# Reading an antibody interface on an ImmA/IrrE metallo-endopeptidase

The target, an Actinomyces ImmA/IrrE family metallo-endopeptidase: MRPTMDALLDNAAEQGILVHWVTRMPAGLRGAYHLATRMILLREGMPDRLAVPTLMHELEHARRGDDGHQGGAVEAHINRAVACRLVTPESYRRAEVAVGPHPGALAVELDVARWVVAAYQDMLRVR

The starting antibody Fv: VH: QVQLKESGPGLVAPSQSLSITCTVSGFPVNHKNIHWVRQPPGKGLEWLGVIWFFGHITYNSALMSRLSINRDNSKSQVFLKLNSLQTDDTAIYYCARGREQESTEFDYWGQGTLVTVSA VL: DIQMTQSPASLSASVGETVTITCRASENIKKELAWYQHKQGKSPQLLVYNADKLAEGVPSRFSGSGSGTQFSLKINSLQPEDFGSYYCQHGDDDSWTFGGGTKLEIK

Predicted starting complex, target first:
């Protein structure tokens, strides 16, 4: 079962993490975690399809205690963990049979962000 | 009292690197965006880059191949490094603080430090 | 990147006069524009942000206006301490750009 925004926000609050919606972030960035204040920043205006995986990603940085920039291996690991919570092997298999293996078509079929599909496919390759 | 102060090498030879330190006081360095700006003699202001309060760095695209910005929160310092110096990198270098986390204007500037690139 | 075109490049005026400096953006930037004063040997100082909001401690003889692509800084009743250079500035998510500057000299 996919987590809702409300459930994720409750999870953040239980950990003492403030979630702040911002209008200004570096281009291409949807979220960030600021360890010093235990604050997650989320770009305003995201639909839940984008906001949910973004918040899940930032909550994982918070769980890890990350301070500032993380390397590509850490980011990829977090993205795979998020993808595995949003896409099941069964749902992926059915979607792939229905629309083929291309991430764009799968994202529409699975009702997730494109990067979530890409991360799931990445997870399959590292198994 | 909010203050920013730059410290740099003064004179540097071409092809070498410059390193400038911005020391801040009166606020936690990792709670505000910190920008770098330079002014060549007789010319205008040129933005170089920013370290965002949460640690992301954005560079002026024209200089990004030679430029790096880093921060040490425990020392309240931000560092600018510019490699492969040319004489036209001679300038007064400033650090400046973003007024608010979501704003783009700078409310406090350092005094500036002159760096001269000359053989 | 957004380009900021500032005019005039230099301006001479007498104490007591009123002057206007303009800044044009290459595309619509709403009100995301600031003005700075930079005197020789000093650091720049913020005068105006969000096109028309006066920064703390700035005299009321300074005012900013405009939106979209056209912006102005007006200085009423020039004082001796107002001579120096003035810069407009725009910033967004990934770039910050200054205008070319206006040098204001005493006549």
């Amino acid at each position: 079962m996919r987590p809702t925004m409300d459930a994720l926000l409750d999870n953040a609050a239980e950990q003492g993490i403030l979630v702040h919606w911002v209008t200004r972030m570096p281009a291409g960035l949807r979220g960030a975690y600021h360890l010093a204040t235990r604050m997650i920043l989320l770009r305003e205006g995201m639909p839940d399809r984008l906001a949910v995986p973004t918040l899940m990603h930032e909550l994982e940085h918070a769980r890890r205690g990350d301070d500032g920039h993380q390397g590509g291996a850490v980011e990829a690991h977090i993205n795979r963990a998020v993808a595995c919570r949003l896409v099941t092997p069964e749902s992926y298999r059915r979607a792939e049979v229905a629309v083929g293996p291309h991430p764009g078509a799968l994202a529409v079929e699975l009702d997730v962000a494109r990067w979530v599909v890409a991360a799931y496919q990445d997870m399959l390759r590292v198994r | 009292q909010v203050q920013l102060k730059e410290s740099g090498p003064g004179l540097v030879a071409p092809s070498q690197s410059l390193s400038i330190t911005c020391t801040v006081s009166g606020f936690p360095v990792n709670h505000k965006n910190i920008h770098w700006v330079r002014q060549p003699p007789g010319k205008g202001l040129e933005w170089l880059g920013v370290i965002w309060f949460f640690g992301h760095i954005t560079y002026n695209s024209a200089l990004m191949s030679r430029l790096s910005i880093n921060r040490d929160n425990s020392k309240s310092q931000v560092f600018l490094k510019l490699n492969s110096l040319q004489t036209d990198d001679t300038a007064i270098y400033y650090c400046a603080r973003g007024r608010e986390q979501e704003s783009t204007e700078f409310d406090y500037w350092g005094q500036g430090t002159l760096v001269t690139v000359s053989a | 990147d957004i380009q900021m075109t500032q005019s005039p490049a230099s301006l001479s005026a007498s104490v007591g006069e009123t002057v206007t400096i303009t800044c044009r953006a290459s595309e619509n930037i709403k009100k995301e524009l600031a003005w700075y004063q930079h005197k020789q040997g000093k650091s720049p100082q913020l005068l105006v942000y969000n096109a028309d909001k006066l920064a703390e401690g700035v005299p009321s003889r300074f005012s900013g206006s405009g939106s979209g692509t056209q912006f102005s800084l007006k200085i009423n009743s020039l004082q001796p301490e107002d001579f120096g250079s003035y810069y407009c500035q725009h910033g967004d998510d990934d770039s910050w750009t200054f205008g070319g500057g206006t040098k204001l000299e005493i006549k």

The site spans the target's Val22, Ala32, Tyr33, His34 and Leu41 in strands, Ala36 and Thr37 in a helix, and loop residues Thr23 to Ala27, Leu29, and Asp67 to His69. Antibody residues carry HC (heavy chain) or LC (light chain) and are numbered sequentially along each chain; unprefixed residues are the target's.

Every structure and binding outcome here is computed, and none is measured. Each variant is compared with the reference, the best design so far, initially the starting Fv.

## HC Thr58Ile, LC Gly91Ser and LC Asp93Pro

Is this set a predicted upgrade? No, a large downgrade. In CDR-L3, LC Asp93 lies against Met25, Pro26 and Ala27 and forms a salt bridge with Arg43. Proline shifts toward Arg24 and loses that bridge, while HC Trp52 leaves Arg24 and Met25. The other substituted positions remain peripheral. Proline's rigidity may disturb the loop, but its effect is not isolated.

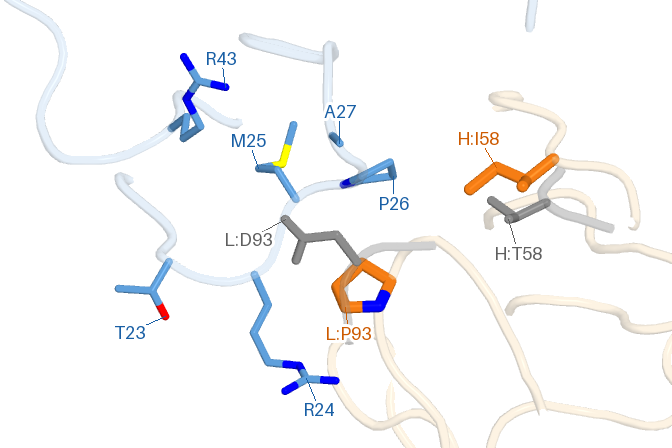
LC Asp93Pro and HC Thr58Ile near Arg24, Pro26 and Arg43, with old side chains gray, new ones orange and target residues blue. Throughout, dashed lines are the polar contacts of just the one model drawn; the text follows the consensus of the predictions, so the two can differ.

## HC Phe54Glu, HC Glu102Arg, HC Thr104Ile and LC Asp94Leu

Do these substitutions enhance, preserve or harm predicted affinity? They harm it severely, leaving no reliable pose. In the reference, HC Phe54 of CDR-H2 nestles among Pro26, Leu29, Ala32, His34 and Leu41, while HC Glu102 of CDR-H3 hydrogen-bonds to Thr23. Glutamate probably suits that largely nonpolar patch poorly, and arginine may repel Arg24.

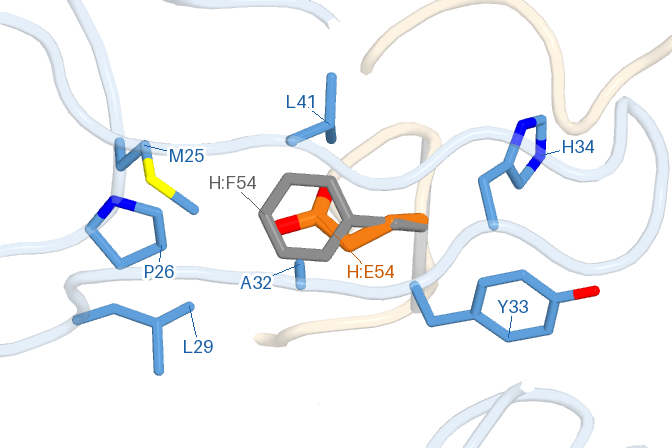
HC Phe54Glu, laid onto the reference pose, beside Leu29, His34 and Leu41.

## LC Asp93Ile and LC Asp94Met

Does this variant show enhanced affinity in the model? No, greatly diminished, and its placement is uncertain. Both aspartates border Ala27 in the reference. Hydrophobic replacements cannot pair with Arg43, and this edge may prefer polar groups.

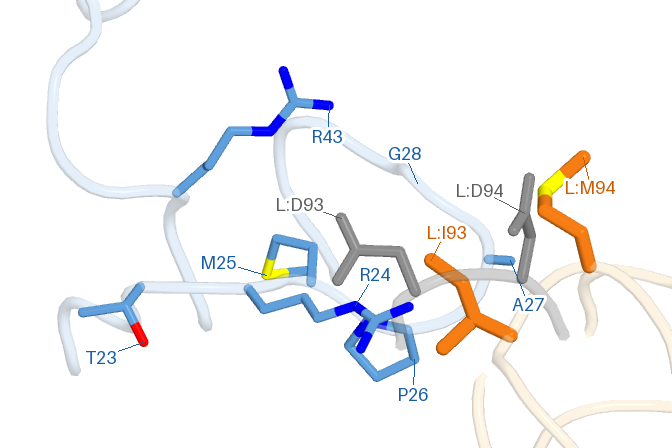
LC Asp93Ile and LC Asp94Met near Pro26, Ala27 and Arg43.

## HC Phe53Tyr, HC Phe54Thr and HC His56Phe

Is this CDR-H2 combination an upgrade? No, a steep predicted downgrade, without a dependable pose. In the reference, HC Phe53 covers His34 and Leu41 beside HC Phe54, and HC His56 touches Pro26. Small, polar threonine plausibly leaves the central patch underfilled, although either other substitution could contribute.

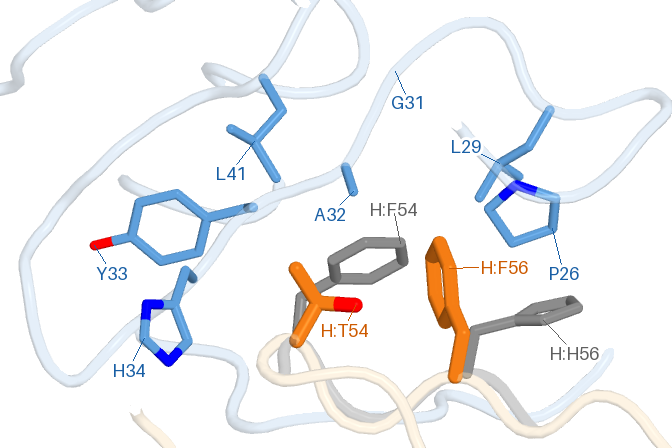
HC Phe54Thr and HC His56Phe, laid onto the reference pose, near Pro26, Leu29 and His34.

## HC His31Tyr and LC Asp93Asn

How should we classify this pair's effect on predicted affinity? Enhancing. In CDR-H1, tyrosine rests on Ala36 and Thr37, which histidine only grazes. LC Asn93 gives up the Arg43 salt bridge but hydrogen-bonds to the Met25 backbone, so the bridge appears dispensable. Either change could supply the gain, and both enter the reference.

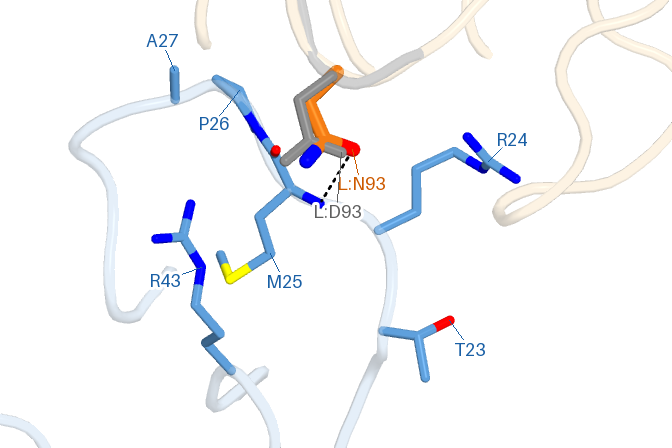
LC Asp93Asn near Met25, Pro26 and Arg43.

## HC Phe54Leu, HC Thr58Val, HC Thr104Pro and LC Asn93Arg

Is affinity predicted to rise above the new reference? No, it drops sharply, and no convincing pose emerges. Leucine keeps hydrophobicity but lacks the broad ring of HC Phe54. Proline constrains CDR-H3, and LC Arg93 would bring positive charge near Arg43. Any of these could matter.

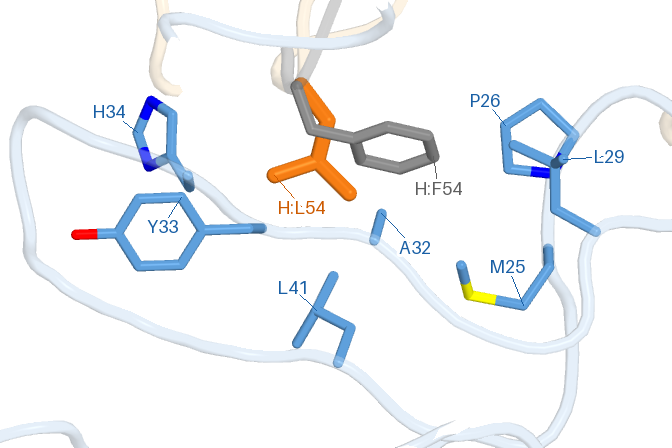
HC Phe54Leu beside Pro26, Leu29 and Leu41.

## HC Tyr31Asn, HC Gly55Lys and HC Glu102Ser

Do we get an upgrade here? No, a major predicted downgrade. HC Asn31 loses the tyrosine's packing on the helix. HC Ser102 keeps its backbone hydrogen bond to Arg24 but loses glutamate's contacts with Val22 and Thr23. New bonds to Asp67, from HC Lys55 and HC Arg71, apparently cannot compensate for the shorter side chains.

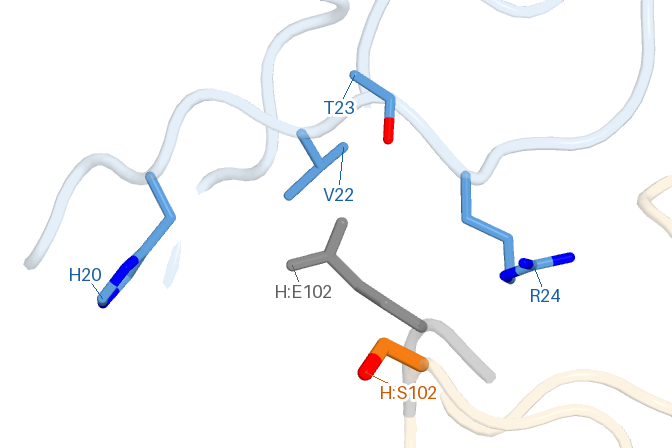
HC Glu102Ser beside Val22, Thr23 and Arg24.

## HC Asn30Asp, HC Gln101Phe and LC Asp92Trp

Is the modelled effect enhancing, neutral or detrimental? Enhancing. HC Gln101 and LC Asp92 hardly reach the target, whereas HC Phe101 covers Val22, Met25, Pro26 and Leu41, and LC Trp92 lies along Arg24, Met25 and Pro26. HC Asp30 adds a hydrogen bond to His34, though it sits near the like-charged Asp67. Burying more nonpolar surface is a likely explanation, and the whole set carries forward.

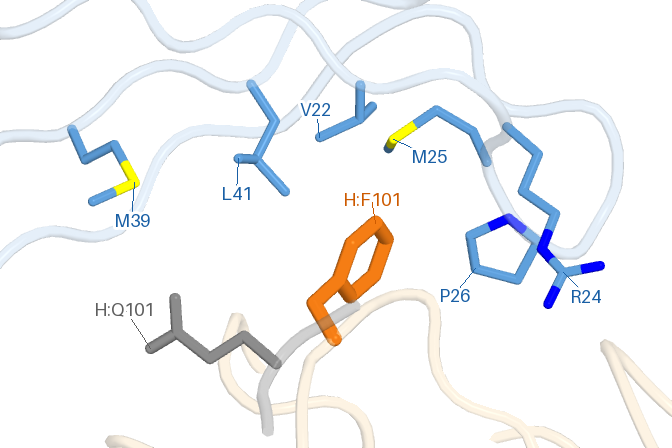
HC Gln101Phe among Val22, Met25, Pro26 and Leu41.

## HC His56Tyr, HC Gly98Leu, LC Lys53Thr and LC Ala55Glu

Does this variant have higher predicted affinity than the reference? Yes, higher. HC Tyr56 keeps histidine's contacts with Ala27 and Leu29 and extends to His69, while HC Phe54 gains a backbone-to-backbone hydrogen bond with His69. The other substitutions make no lasting target contact, though indirect effects are possible. All join the reference.

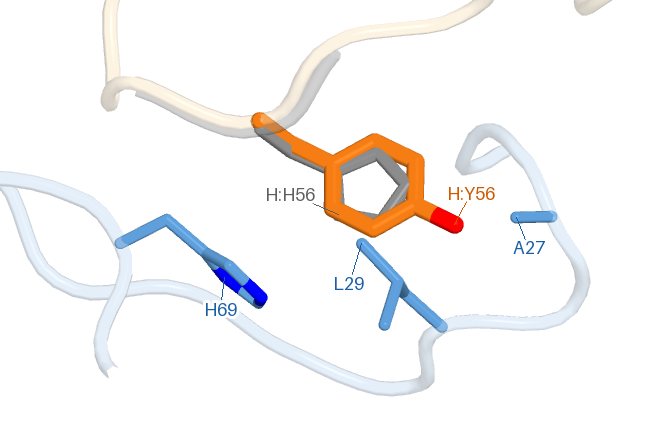
HC His56Tyr beside Ala27, Leu29 and His69.

## HC Tyr31Leu, HC Tyr56His, LC Asp52Asn and LC Trp92Asp

Is this combination an upgrade in the prediction? No, a large downgrade. HC Leu31 only brushes His34 and Thr37, HC His56 falls short of His69, and LC Asp92 uncovers the Arg24 to Pro26 stretch. LC position 52 stays off the target. Losing aromatic coverage in several places probably explains the fall.

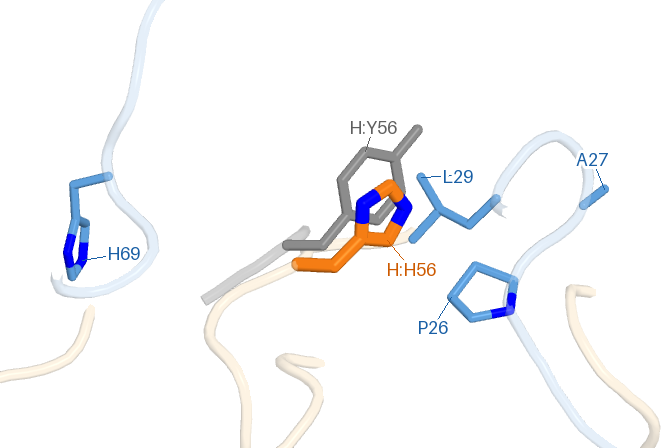
HC Tyr56His near Pro26, Leu29 and His69.

## HC Lys32Tyr, HC Phe101Pro, LC Trp92Asp and LC Asn93Asp

How do these substitutions affect computed affinity? They are strongly detrimental. HC Pro101 and LC Asp92 surrender the rings' packing around Met25 and Pro26, and HC Tyr32 adds no stable contact. LC Asp93 restores the Arg43 salt bridge, which seems a poor exchange for that buried surface.

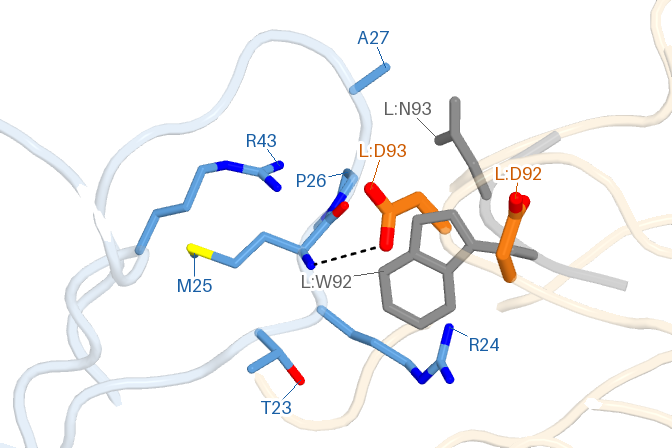
LC Asn93Asp and LC Trp92Asp near Arg24, Met25 and Arg43.

## HC Phe54Gln, HC Phe101Leu and LC Asn93Trp

Is predicted affinity enhanced this time? No, much diminished, with no trustworthy pose. Both phenylalanines contact Met25, Pro26 and Leu41 in the reference, so replacing them together may hollow out the interface. Tryptophan may also be too bulky where LC Asn93 now bonds to the Ala27 backbone.

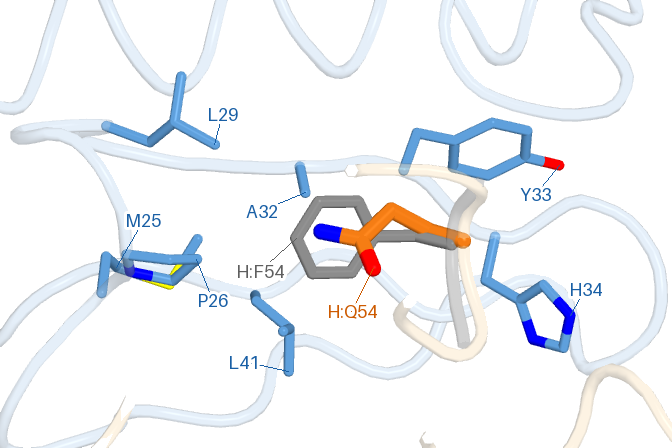
HC Phe54Gln, laid onto the reference pose, beside Met25, Pro26 and Leu41.

## HC Tyr31Asp, HC Tyr56Phe and LC Trp92Asp

Should we expect an upgrade? No, the model gives a sharp downgrade. HC Phe56 retains Ala27 and Leu29 but loses His69, hinting that the tyrosine hydroxyl helps. However, both new aspartates also forfeit aromatic packing, at His34 and Thr37 and along Arg24 to Pro26, so the hydroxyl's worth remains unresolved.

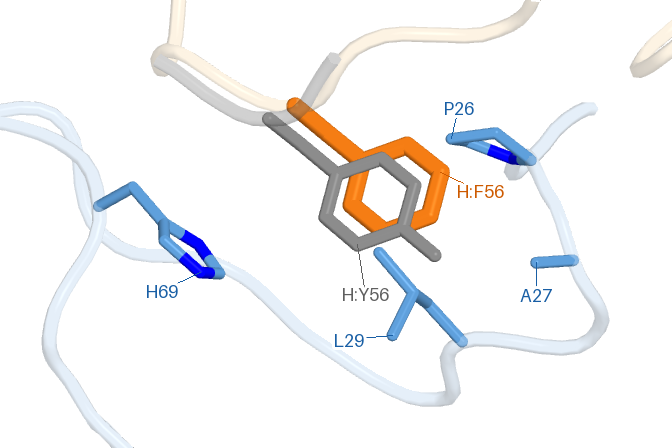
HC Tyr56Phe near Ala27, Leu29 and His69.

## HC Phe54Met, LC Glu32Gln and LC Asn93Met

Is the predicted effect favorable, neutral or detrimental? Heavily detrimental, and the pose shifts. HC Met54 keeps Ala32 and Leu41 but leaves Met25, Pro26 and Leu29. In CDR-L1, neutral LC Gln32 loses the Arg24 salt bridge, while LC Met93 trades its bond to Ala27 for contact with Val22. These lost anchors may explain the movement.

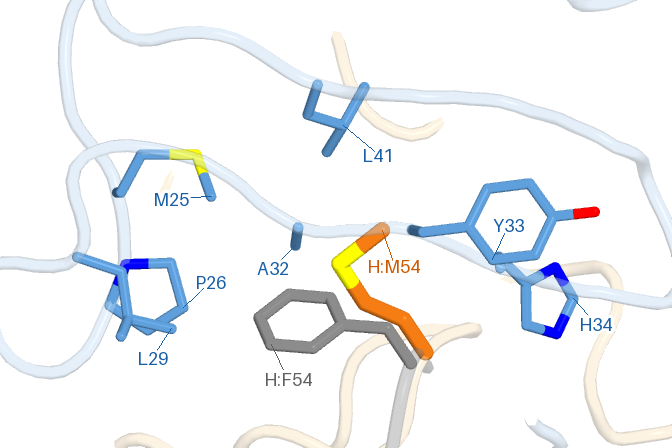
HC Phe54Met near Ala32, His34 and Leu41.

## HC Phe53Leu, HC Phe54Leu and HC Thr104Asp

Does this variant outdo the reference in modelled affinity? No, it falls far below. HC Leu53 keeps His34 but loses Leu41, and HC Leu54 loses Met25, Leu29 and the His69 backbone bond. HC Asp104 only skims Arg24, as threonine does. Hydrophobicity alone appears insufficient without the rings' size and shape.

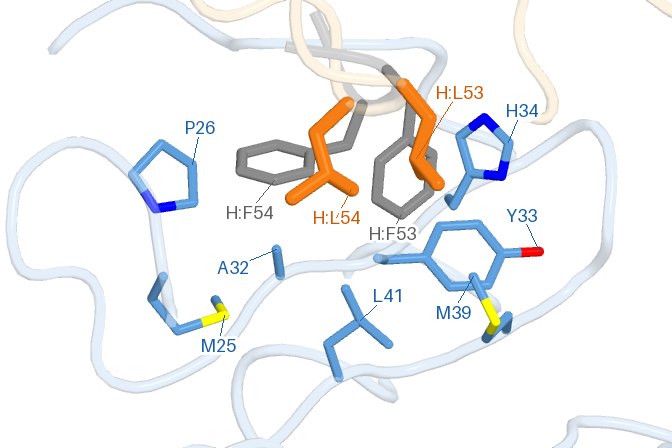
HC Phe54Leu and HC Phe53Leu near Pro26, His34 and Leu41.

## What does this target want?

The best design is the variant introducing HC His56Tyr, HC Gly98Leu, LC Lys53Thr and LC Ala55Glu. It also retains HC Asn30Asp, HC His31Tyr, HC Gln101Phe, LC Asp92Trp and LC Asp93Asn. It is predicted to bind far better than the starting Fv, with a confidently modelled interface.

Its sequence: VH: QVQLKESGPGLVAPSQSLSITCTVSGFPVDYKNIHWVRQPPGKGLEWLGVIWFFGYITYNSALMSRLSINRDNSKSQVFLKLNSLQTDDTAIYYCARLREFESTEFDYWGQGTLVTVSA VL: DIQMTQSPASLSASVGETVTITCRASENIKKELAWYQHKQGKSPQLLVYNADTLEEGVPSRFSGSGSGTQFSLKINSLQPEDFGSYYCQHGWNDSWTFGGGTKLEIK

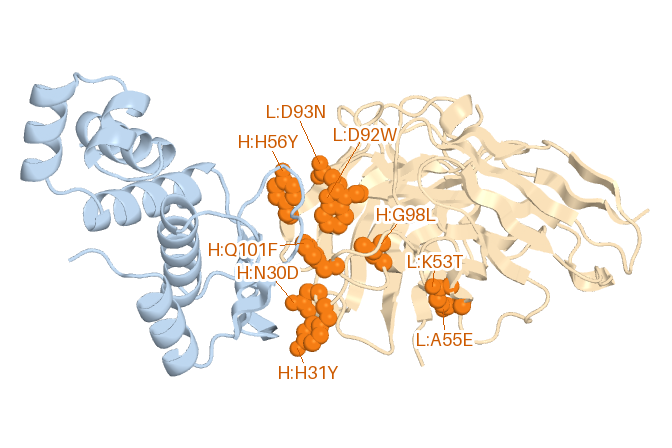
The final complex, with the target pale blue, the binder pale orange and side chains that differ from the start as orange spheres.

The predictions favor an aromatic center: HC Phe53, HC Phe54 and HC Phe101 around Leu41, with HC Trp52 and LC Trp92 against Pro26. At the edges they favor HC Tyr31 on His34 and Thr37, and HC Tyr56 reaching His69. Polar anchors complete the fit: HC Asp30 to His34, HC Glu102 to Thr23, LC Glu32 to Arg24, and LC Asn93 to the loop backbone.

They disfavor shrinking or charging those aromatic positions, putting hydrophobic or bulky residues at LC 93, and sacrificing packing for a salt bridge. Because substitutions always come in groups, individual preferences remain inferences. The most repeated warning concerns HC Phe54: every variant replacing it is predicted to bind far worse.